Client: What is the target, and where does the binder sit?

Consultant: The target is the PB1 domain of the auxin-responsive protein IAA28 from Arabidopsis thaliana. The site combines acidic loops and neighbouring strands with a partly hydrophobic patch around a helix. The binder is a nanobody.

Client: Here is the target sequence: ELYVKINMEGVPIGRKVNLSAYNNYQQLSHAVDQLFSKKDSWDLNRQYTLVYEDTEGDKVLVGDVPWEMFVSTVKRLHVLKT

And here is the starting nanobody: EVQLVESGGGLVQPGGSLRLSCAASGGTSSSRIFGWFRQAPGKEREFVAAIKLKDGITAYADSVKGRFTISADNSKNTAYLQMNSLKPEDTAVYYCAKYRRYGGPDWGQGTLVTVSS

How should I read the results?

Consultant: All structures and effects on binding here are computed predictions, not laboratory measurements. Numbering runs sequentially along each chain, without an antibody scheme. Edits are always in the binder, and I flag target residues as such. Each variant is compared with the working design, the best so far.

Client: What does D55S+R101S do to the starting design?

Consultant: The predicted effect is negative. D55 in CDR2 hydrogen-bonds to target T55, though it lies near the like charge of target E56, and R101 in CDR3 forms a salt bridge with target D58. Serines may be too short to reach those partners, but the variant has no reliable pose to confirm it.

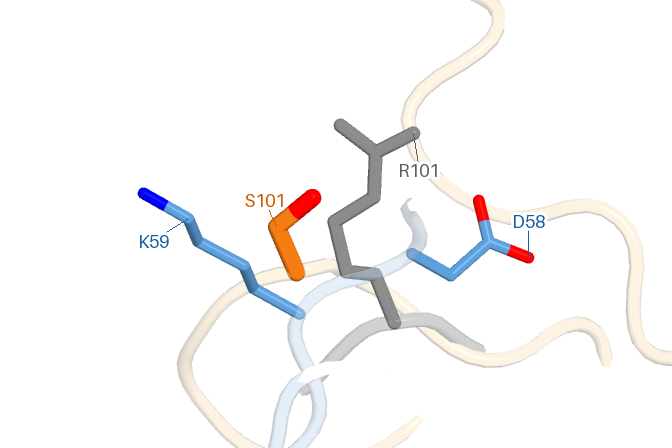
R101S near target D58 and K59, with the old side chain gray, the new one orange and target residues blue. In every panel, a dashed line is a polar contact in that particular model; the text goes by what most predictions agree on, which may be fewer bonds.

Client: What about R32K+A50L+Y99L+G103R?

Consultant: Its predicted effect is strongly negative. In the working design's CDR3, Y99 rests against target D64, V65 and P66, and the G103 backbone bonds to target D64. R32 and A50 only graze the target. Losing the aromatic ring or the flexible glycine could be costly, although no dependable pose emerges and the four edits cannot be separated.

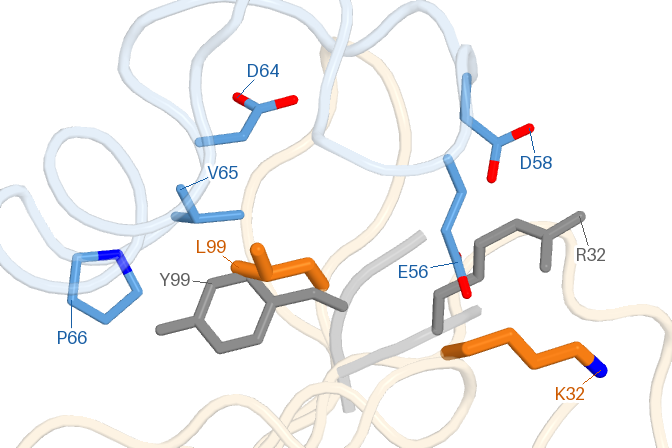
Y99L and R32K laid onto the earlier pose, near target E56, D58, D64, V65 and P66.

Client: And A50D+R101K?

Consultant: The prediction is strongly negative, with no trustworthy placement of the binder. A50 in CDR2 lies at the edge of target M69, so aspartate would put a charge beside a greasy side chain. Lysine keeps the charge of R101, but perhaps not its geometry toward target D58.

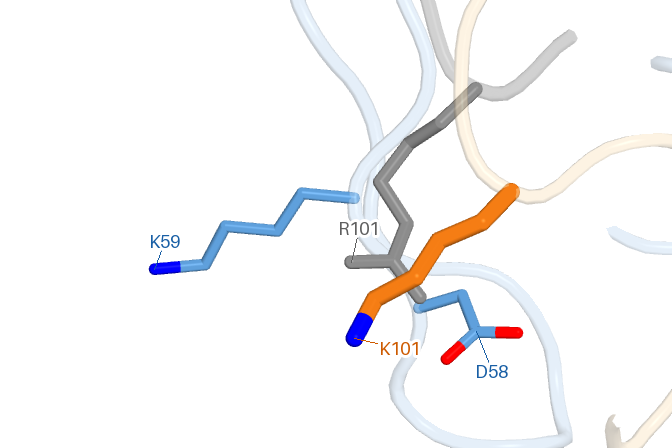
R101K beside target D58 and K59.

Client: How does I33F+Y99R fare?

Consultant: This pair has a large negative predicted effect. I33 in CDR1 and Y99 both lean on target V65. One edit adds bulk there and the other replaces a ring with a flexible, charged chain. Either might disturb this nonpolar contact, but the new arrangement is unresolved.

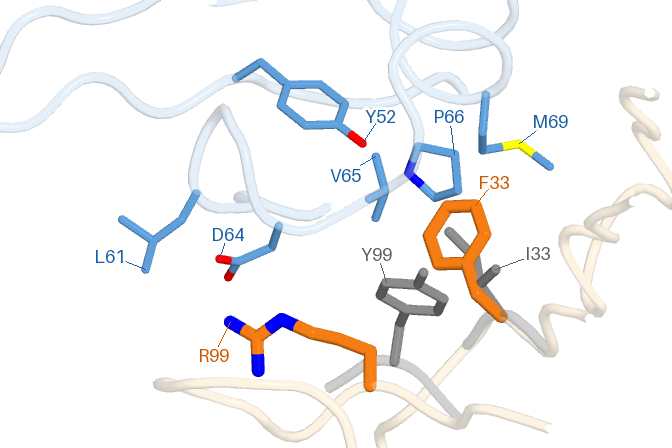
Y99R and I33F laid onto the earlier pose, around target D64, V65, P66 and M69.

Client: What happens with A50P+Y102D+G104N?

Consultant: The predicted effect is strongly negative. The original residues only brush target M69, K59 and D64, respectively, and the variant has no credible pose, so contacts explain little. Adding a proline and removing a glycine may restrict the backbone, while aspartate brings negative charge toward an acidic site.

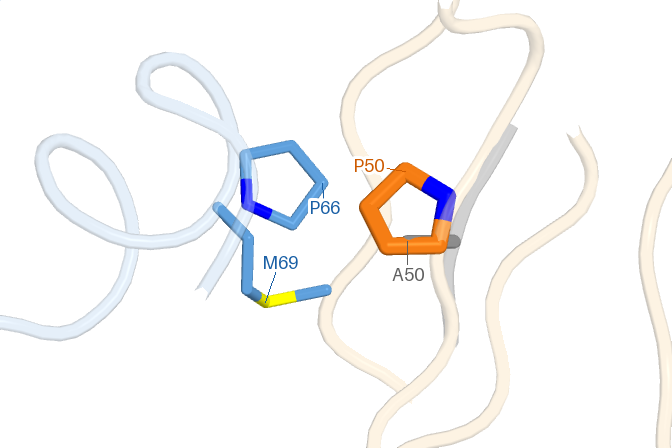
A50P laid onto the earlier pose, near target P66 and M69.

Client: What about R32N+Y102L+P105A?

Consultant: The predicted effect is positive, and this becomes the working design. Position 32 in CDR1 gives up a faint contact with target D58, position 102 trades a graze of target K59 for one of target L61, and position 105 still has no steady partner. The gain may be indirect: R101 now makes a backbone-to-backbone hydrogen bond with target L61, and D55 settles against target E56.

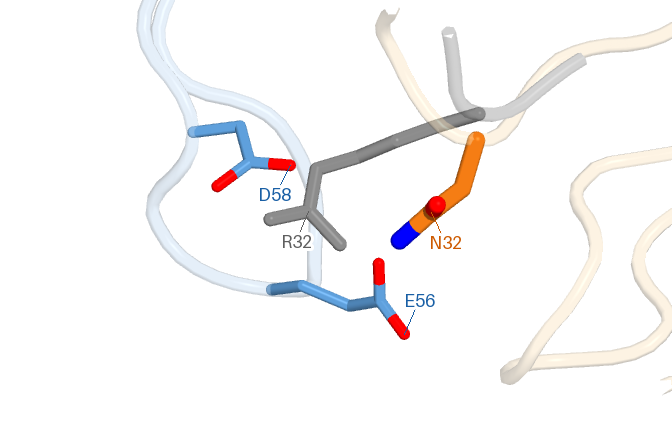
R32N near target E56 and D58.

Client: And S31T+R101Q?

Consultant: This is positive in the prediction, and both edits carry forward. T31 in CDR1 rests on target D58, where serine had no steady contact. Q101 gives up the backbone bond to target L61 but hydrogen-bonds to target D58 and the backbone of target K59. N32 also gains bonds to target E56 and D58. This polar network seems to outweigh lost packing, including that of framework F37 and F47 on target P66 and E68.

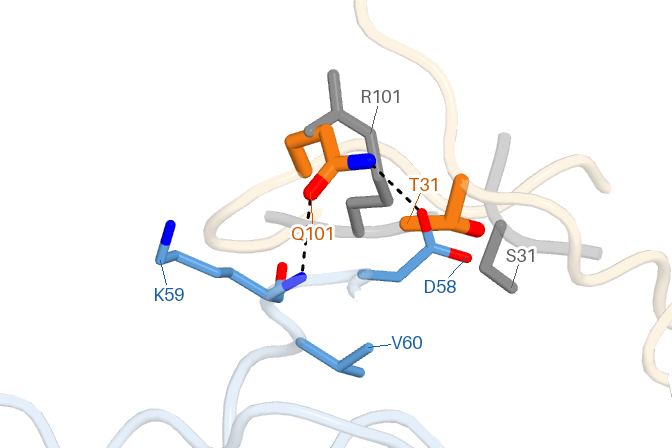
R101Q and S31T with target D58, K59 and V60.

Client: What does I33F+K52A give?

Consultant: A negative predicted effect. F33 reaches beyond target V65 to target D54, V60, M69 and T73. In CDR2, however, K52 had salt bridges to target D54 and E56 and lay against target M69 and T73, whereas alanine hardly reaches the methionine. Several hydrogen bonds to target E56 also disappear. The larger ring apparently cannot make up for those losses.

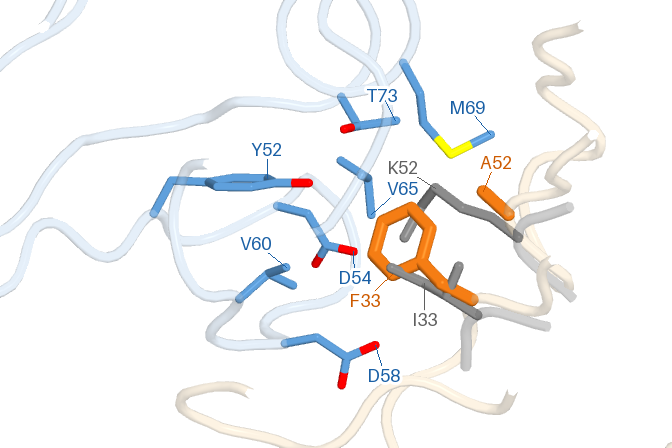
I33F and K52A among target D54, V60, V65, M69 and T73.

Client: How about K52H+Q101D?

Consultant: The predicted effect is about neutral, so the working design stays. H52 replaces the salt bridges with a hydrogen bond to target D54 and keeps the packing on target E56, M69 and T73. D101 loses glutamine's bonds, while N32 adds contacts with target D58, perhaps compensating. This suggests that filling the space at 52 matters more than its charge.

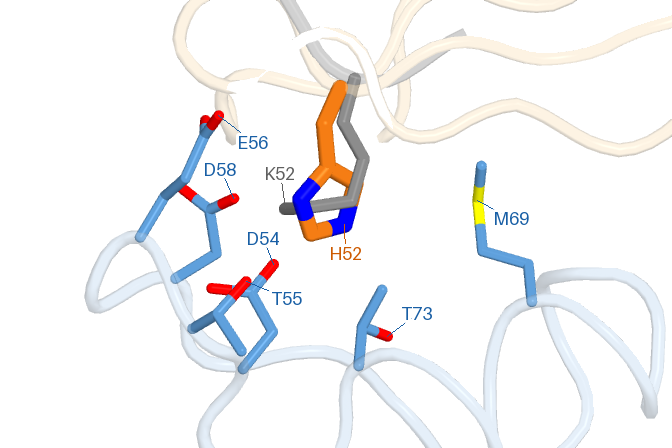
K52H with target D54, E56, M69 and T73.

Client: What of A50R+K54R+A59F+L102R?

Consultant: Its predicted effect is strongly negative. In the working design, the small A50 and A59 of CDR2 fit against target M69, K54 contacts target E56, and L102 lies on target V51 and K59. Larger residues could crowd the methionine, and R102 would approach the target's lysine. Without a reliable pose, both explanations remain guesses.

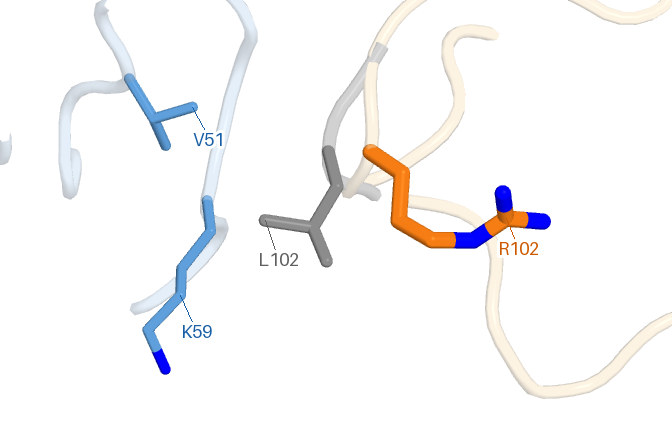
L102R laid onto the earlier pose, beside target V51 and K59.

Client: And K54R+Q101Y?

Consultant: Here the predicted effect is negative. R54 still touches target E56 but loses the backbone hydrogen bond to it. Y101 keeps a bond to target D58 but not the one to the backbone of target K59. Those losses may count for more than a new salt bridge between K52 and target D58.

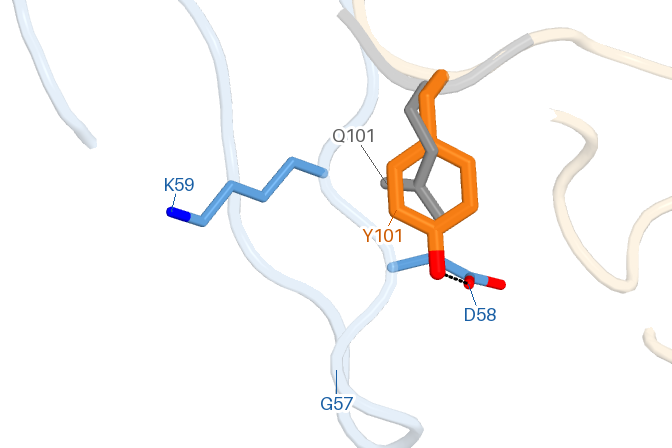
Q101Y beside target G57, D58 and K59.

Client: What comes of T31N+K52Q+D55N+Y99Q?

Consultant: The prediction is strongly negative, and the binder finds no convincing position. All three CDRs have contacts at stake: T31 with target D58, K52 and D55 with the target stretch from D54 to E56, and Y99 with target D64 and V65. Polar amides may replace that packing poorly, but no single edit can be blamed.

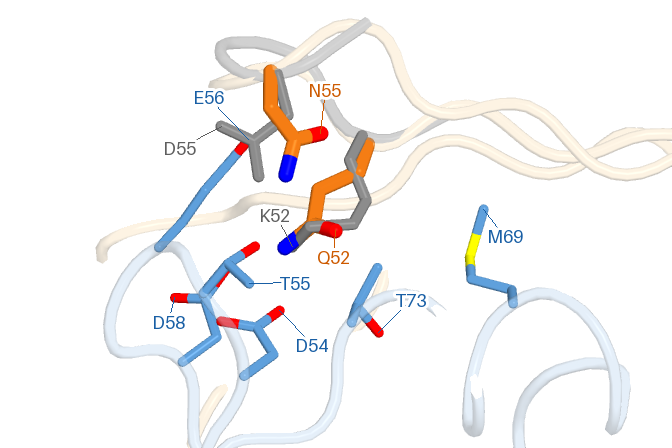
K52Q and D55N laid onto the earlier pose, near target D54, T55, E56 and M69.

Client: What about N32D+A59P?

Consultant: The predicted effect is large and negative. N32 bonded to target E56 and D58, whereas D32 holds neither, plausibly because like charges repel. P59 keeps alanine's contacts with target E68 and M69 but loses target P66. T31 also leaves target D58, and renewed framework packing does not rescue the variant.

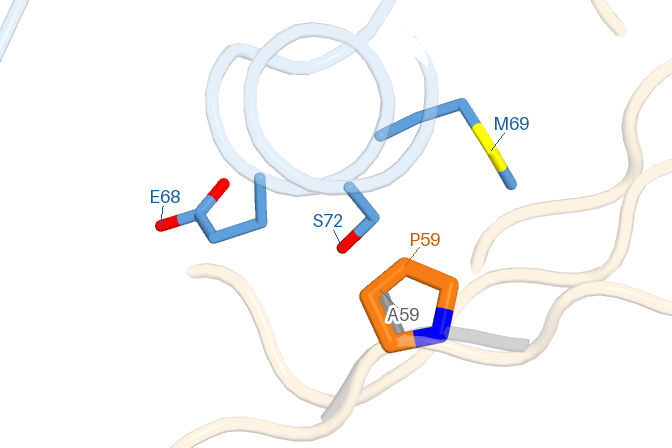
A59P near target E68, M69 and S72, with the old binder laid onto the new pose.

Client: How does N32K+L102Y fare?

Consultant: Its predicted effect is positive, making it the working design. K32 trades the hydrogen bond to target E56 for packing, keeps its backbone bond to target D58 and adds a salt bridge there. Y102 preserves leucine's contacts with target V51 and K59, backbone bond included, and extends to target L80. The complementary charge, the longer ring or both could offset a lost bond between K54 and target E56.

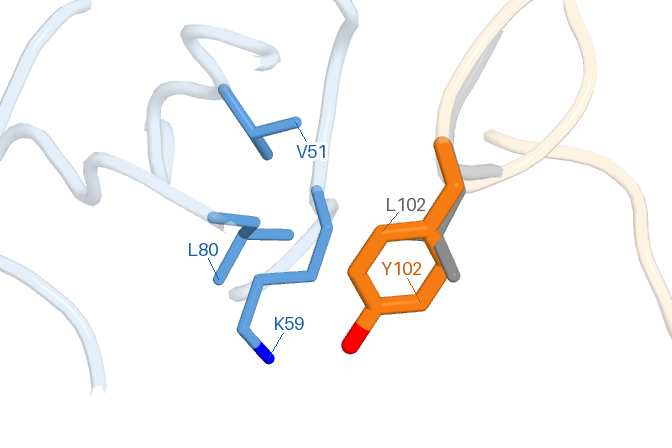
L102Y with target V51, K59 and L80.

Client: And K52N+K54H+T58M+G104N?

Consultant: Strongly negative, by prediction, with no dependable pose. In the working design K52 pairs with target D54, E56 and D58, K54 leans on target E56, and T58 skims target M69. The G104 backbone bonds to target D64. Asparagine may fill position 52 poorly, or disfavor a backbone shape that glycine allows at 104.

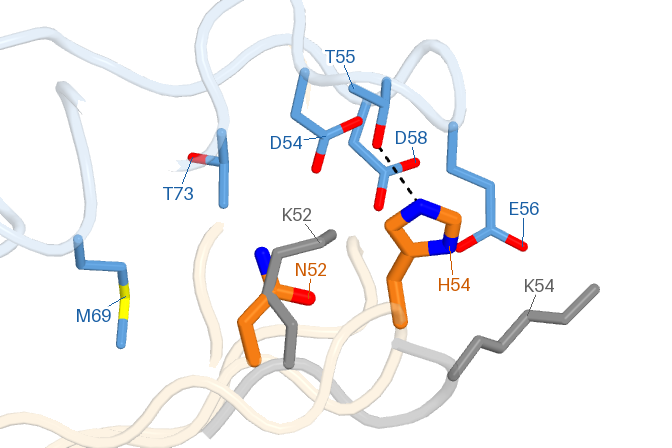
K52N and K54H near target D54, E56, D58 and T73.

Client: What does I57V+Y99R+Y102R do?

Consultant: It has a strongly negative predicted effect. I57 in CDR2 touches target T73, and valine shortens its reach. Y99 covers target D64 and V65, while Y102 covers target V51, K59 and L80. Arginines probably suit these partly nonpolar surfaces less well, though the variant cannot be placed with confidence.

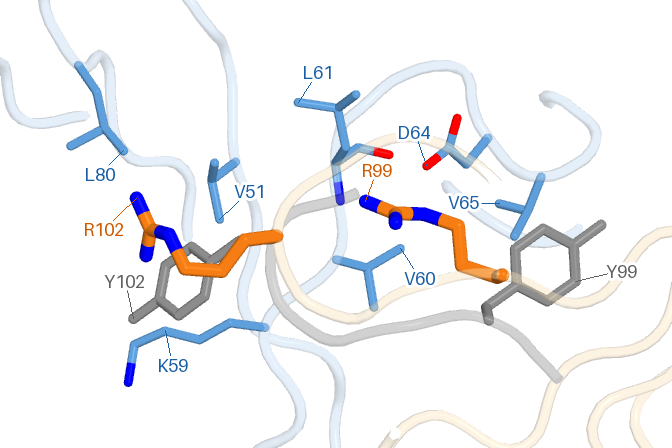
Y99R and Y102R near target V51, K59, D64, V65 and L80.

Client: What about K52G+G104R?

Consultant: The predicted effect is strongly negative, and the binder shifts. Glycine removes the salt bridges and packing of K52, leaving a faint touch on target M69. R104 loses the backbone bond to target D64. K32 gains salt bridges to target D54 and E56, suggesting that charge pairing alone cannot replace a close fit.

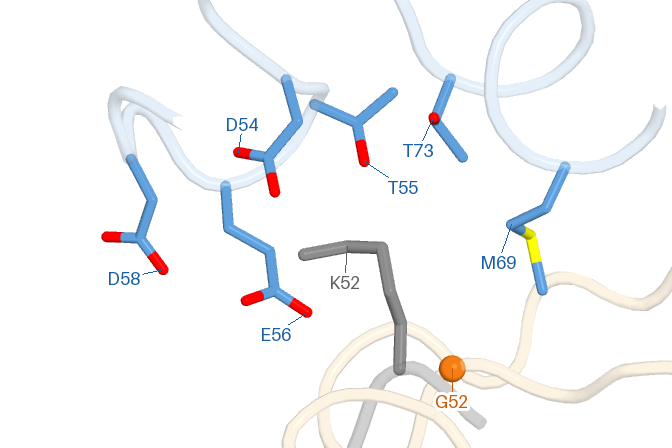
K52G among target D54, E56, D58, M69 and T73.

Client: And K32N+F34M+K52L+K54R?

Consultant: The predicted effect is positive, and all four edits enter the working design. L52 gives up the salt bridges but lies against target E56, M69 and T73, supporting the idea that nonpolar bulk serves this position. N32 exchanges its salt bridge to target D58 for a hydrogen bond to target E56, and R54 adds a backbone bond to that same glutamate. Position 34 has no steady target contact before or after. No edit can be credited alone.

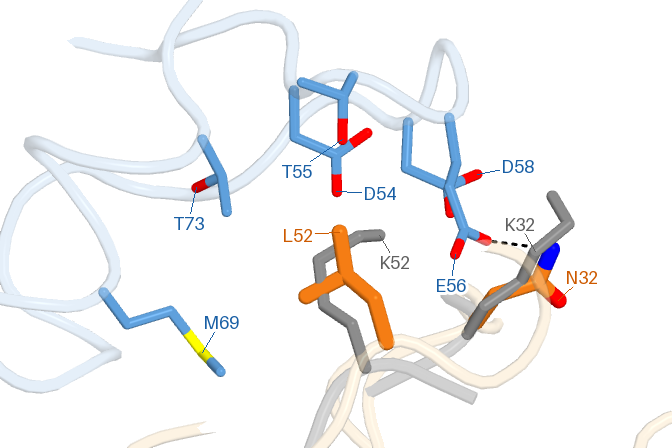
K52L and K32N with target E56, D58, M69 and T73.

Client: What happens with N32L+R54K?

Consultant: This pair is strongly negative in the prediction. L32 touches target V60 in place of asparagine's bonds to target E56 and D58. K54 leaves target E56 for a salt bridge with target D58, and T31 and L52 lose packing on that acidic stretch. Since earlier working designs carry K54, leucine at 32 is the likelier cause.

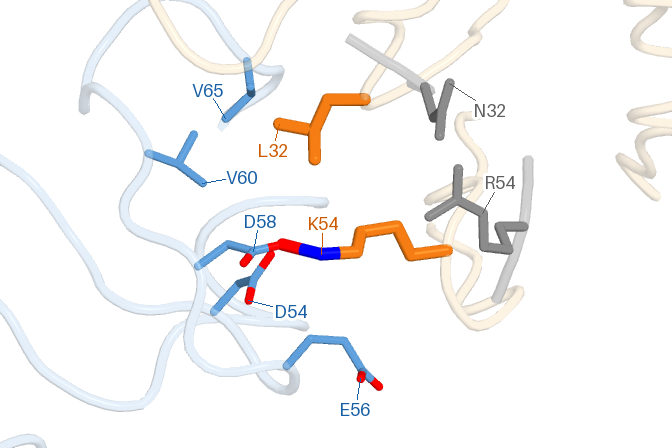
N32L and R54K near target E56, D58 and V60, with the old binder laid onto the new pose.

Client: Which design is best overall?

Consultant: The one carrying S31T+R32N+F34M+K52L+K54R+R101Q+P105A, with position 102 back at its original tyrosine. The predicted effect relative to the start is strongly positive, and the interface is modelled with confidence.

Its sequence is: EVQLVESGGGLVQPGGSLRLSCAASGGTSSTNIMGWFRQAPGKEREFVAAILLRDGITAYADSVKGRFTISADNSKNTAYLQMNSLKPEDTAVYYCAKYRQYGGADWGQGTLVTVSS

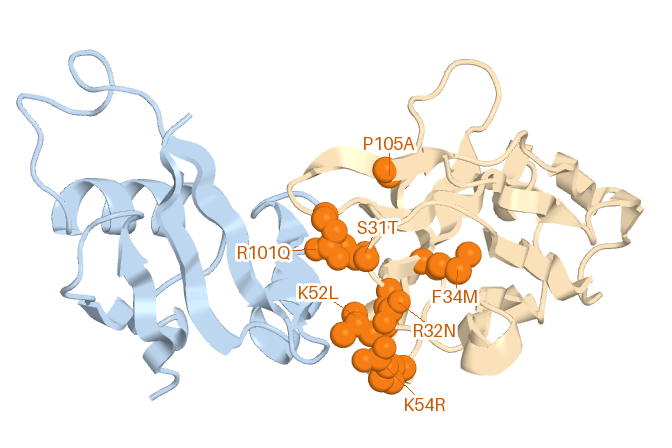
The final complex, with the target pale blue, the binder pale orange and side chains that differ from the start as orange spheres.

Client: So what does this target want from a binder?

Consultant: Along the target's T55 to K59, the predictions favor a hydrogen-bond network from binder N32, D55, Q101 and the backbone at 54, with T31 packed alongside. Lysine also serves at 32, but an acidic site does not simply call for more positive charge.

Around target M69 and T73, they favor a substantial side chain at 52, with leucine in the best design and lysine or histidine tolerated, supported by I57 and small alanines at 50 and 59. In CDR3, they favor Y99 over target D64 and V65, Y102 across target V51, K59 and L80, and G104 bonding through its backbone to target D64. The framework contributes F47 against target P66 and a salt bridge from K65 to target E68.

The predictions argue against aspartate or leucine at 32, tiny residues or amides at 52, arginine at 102, and replacing A50, A59, Y99 or G104. Because every variant combines edits, each of these preferences is an inference.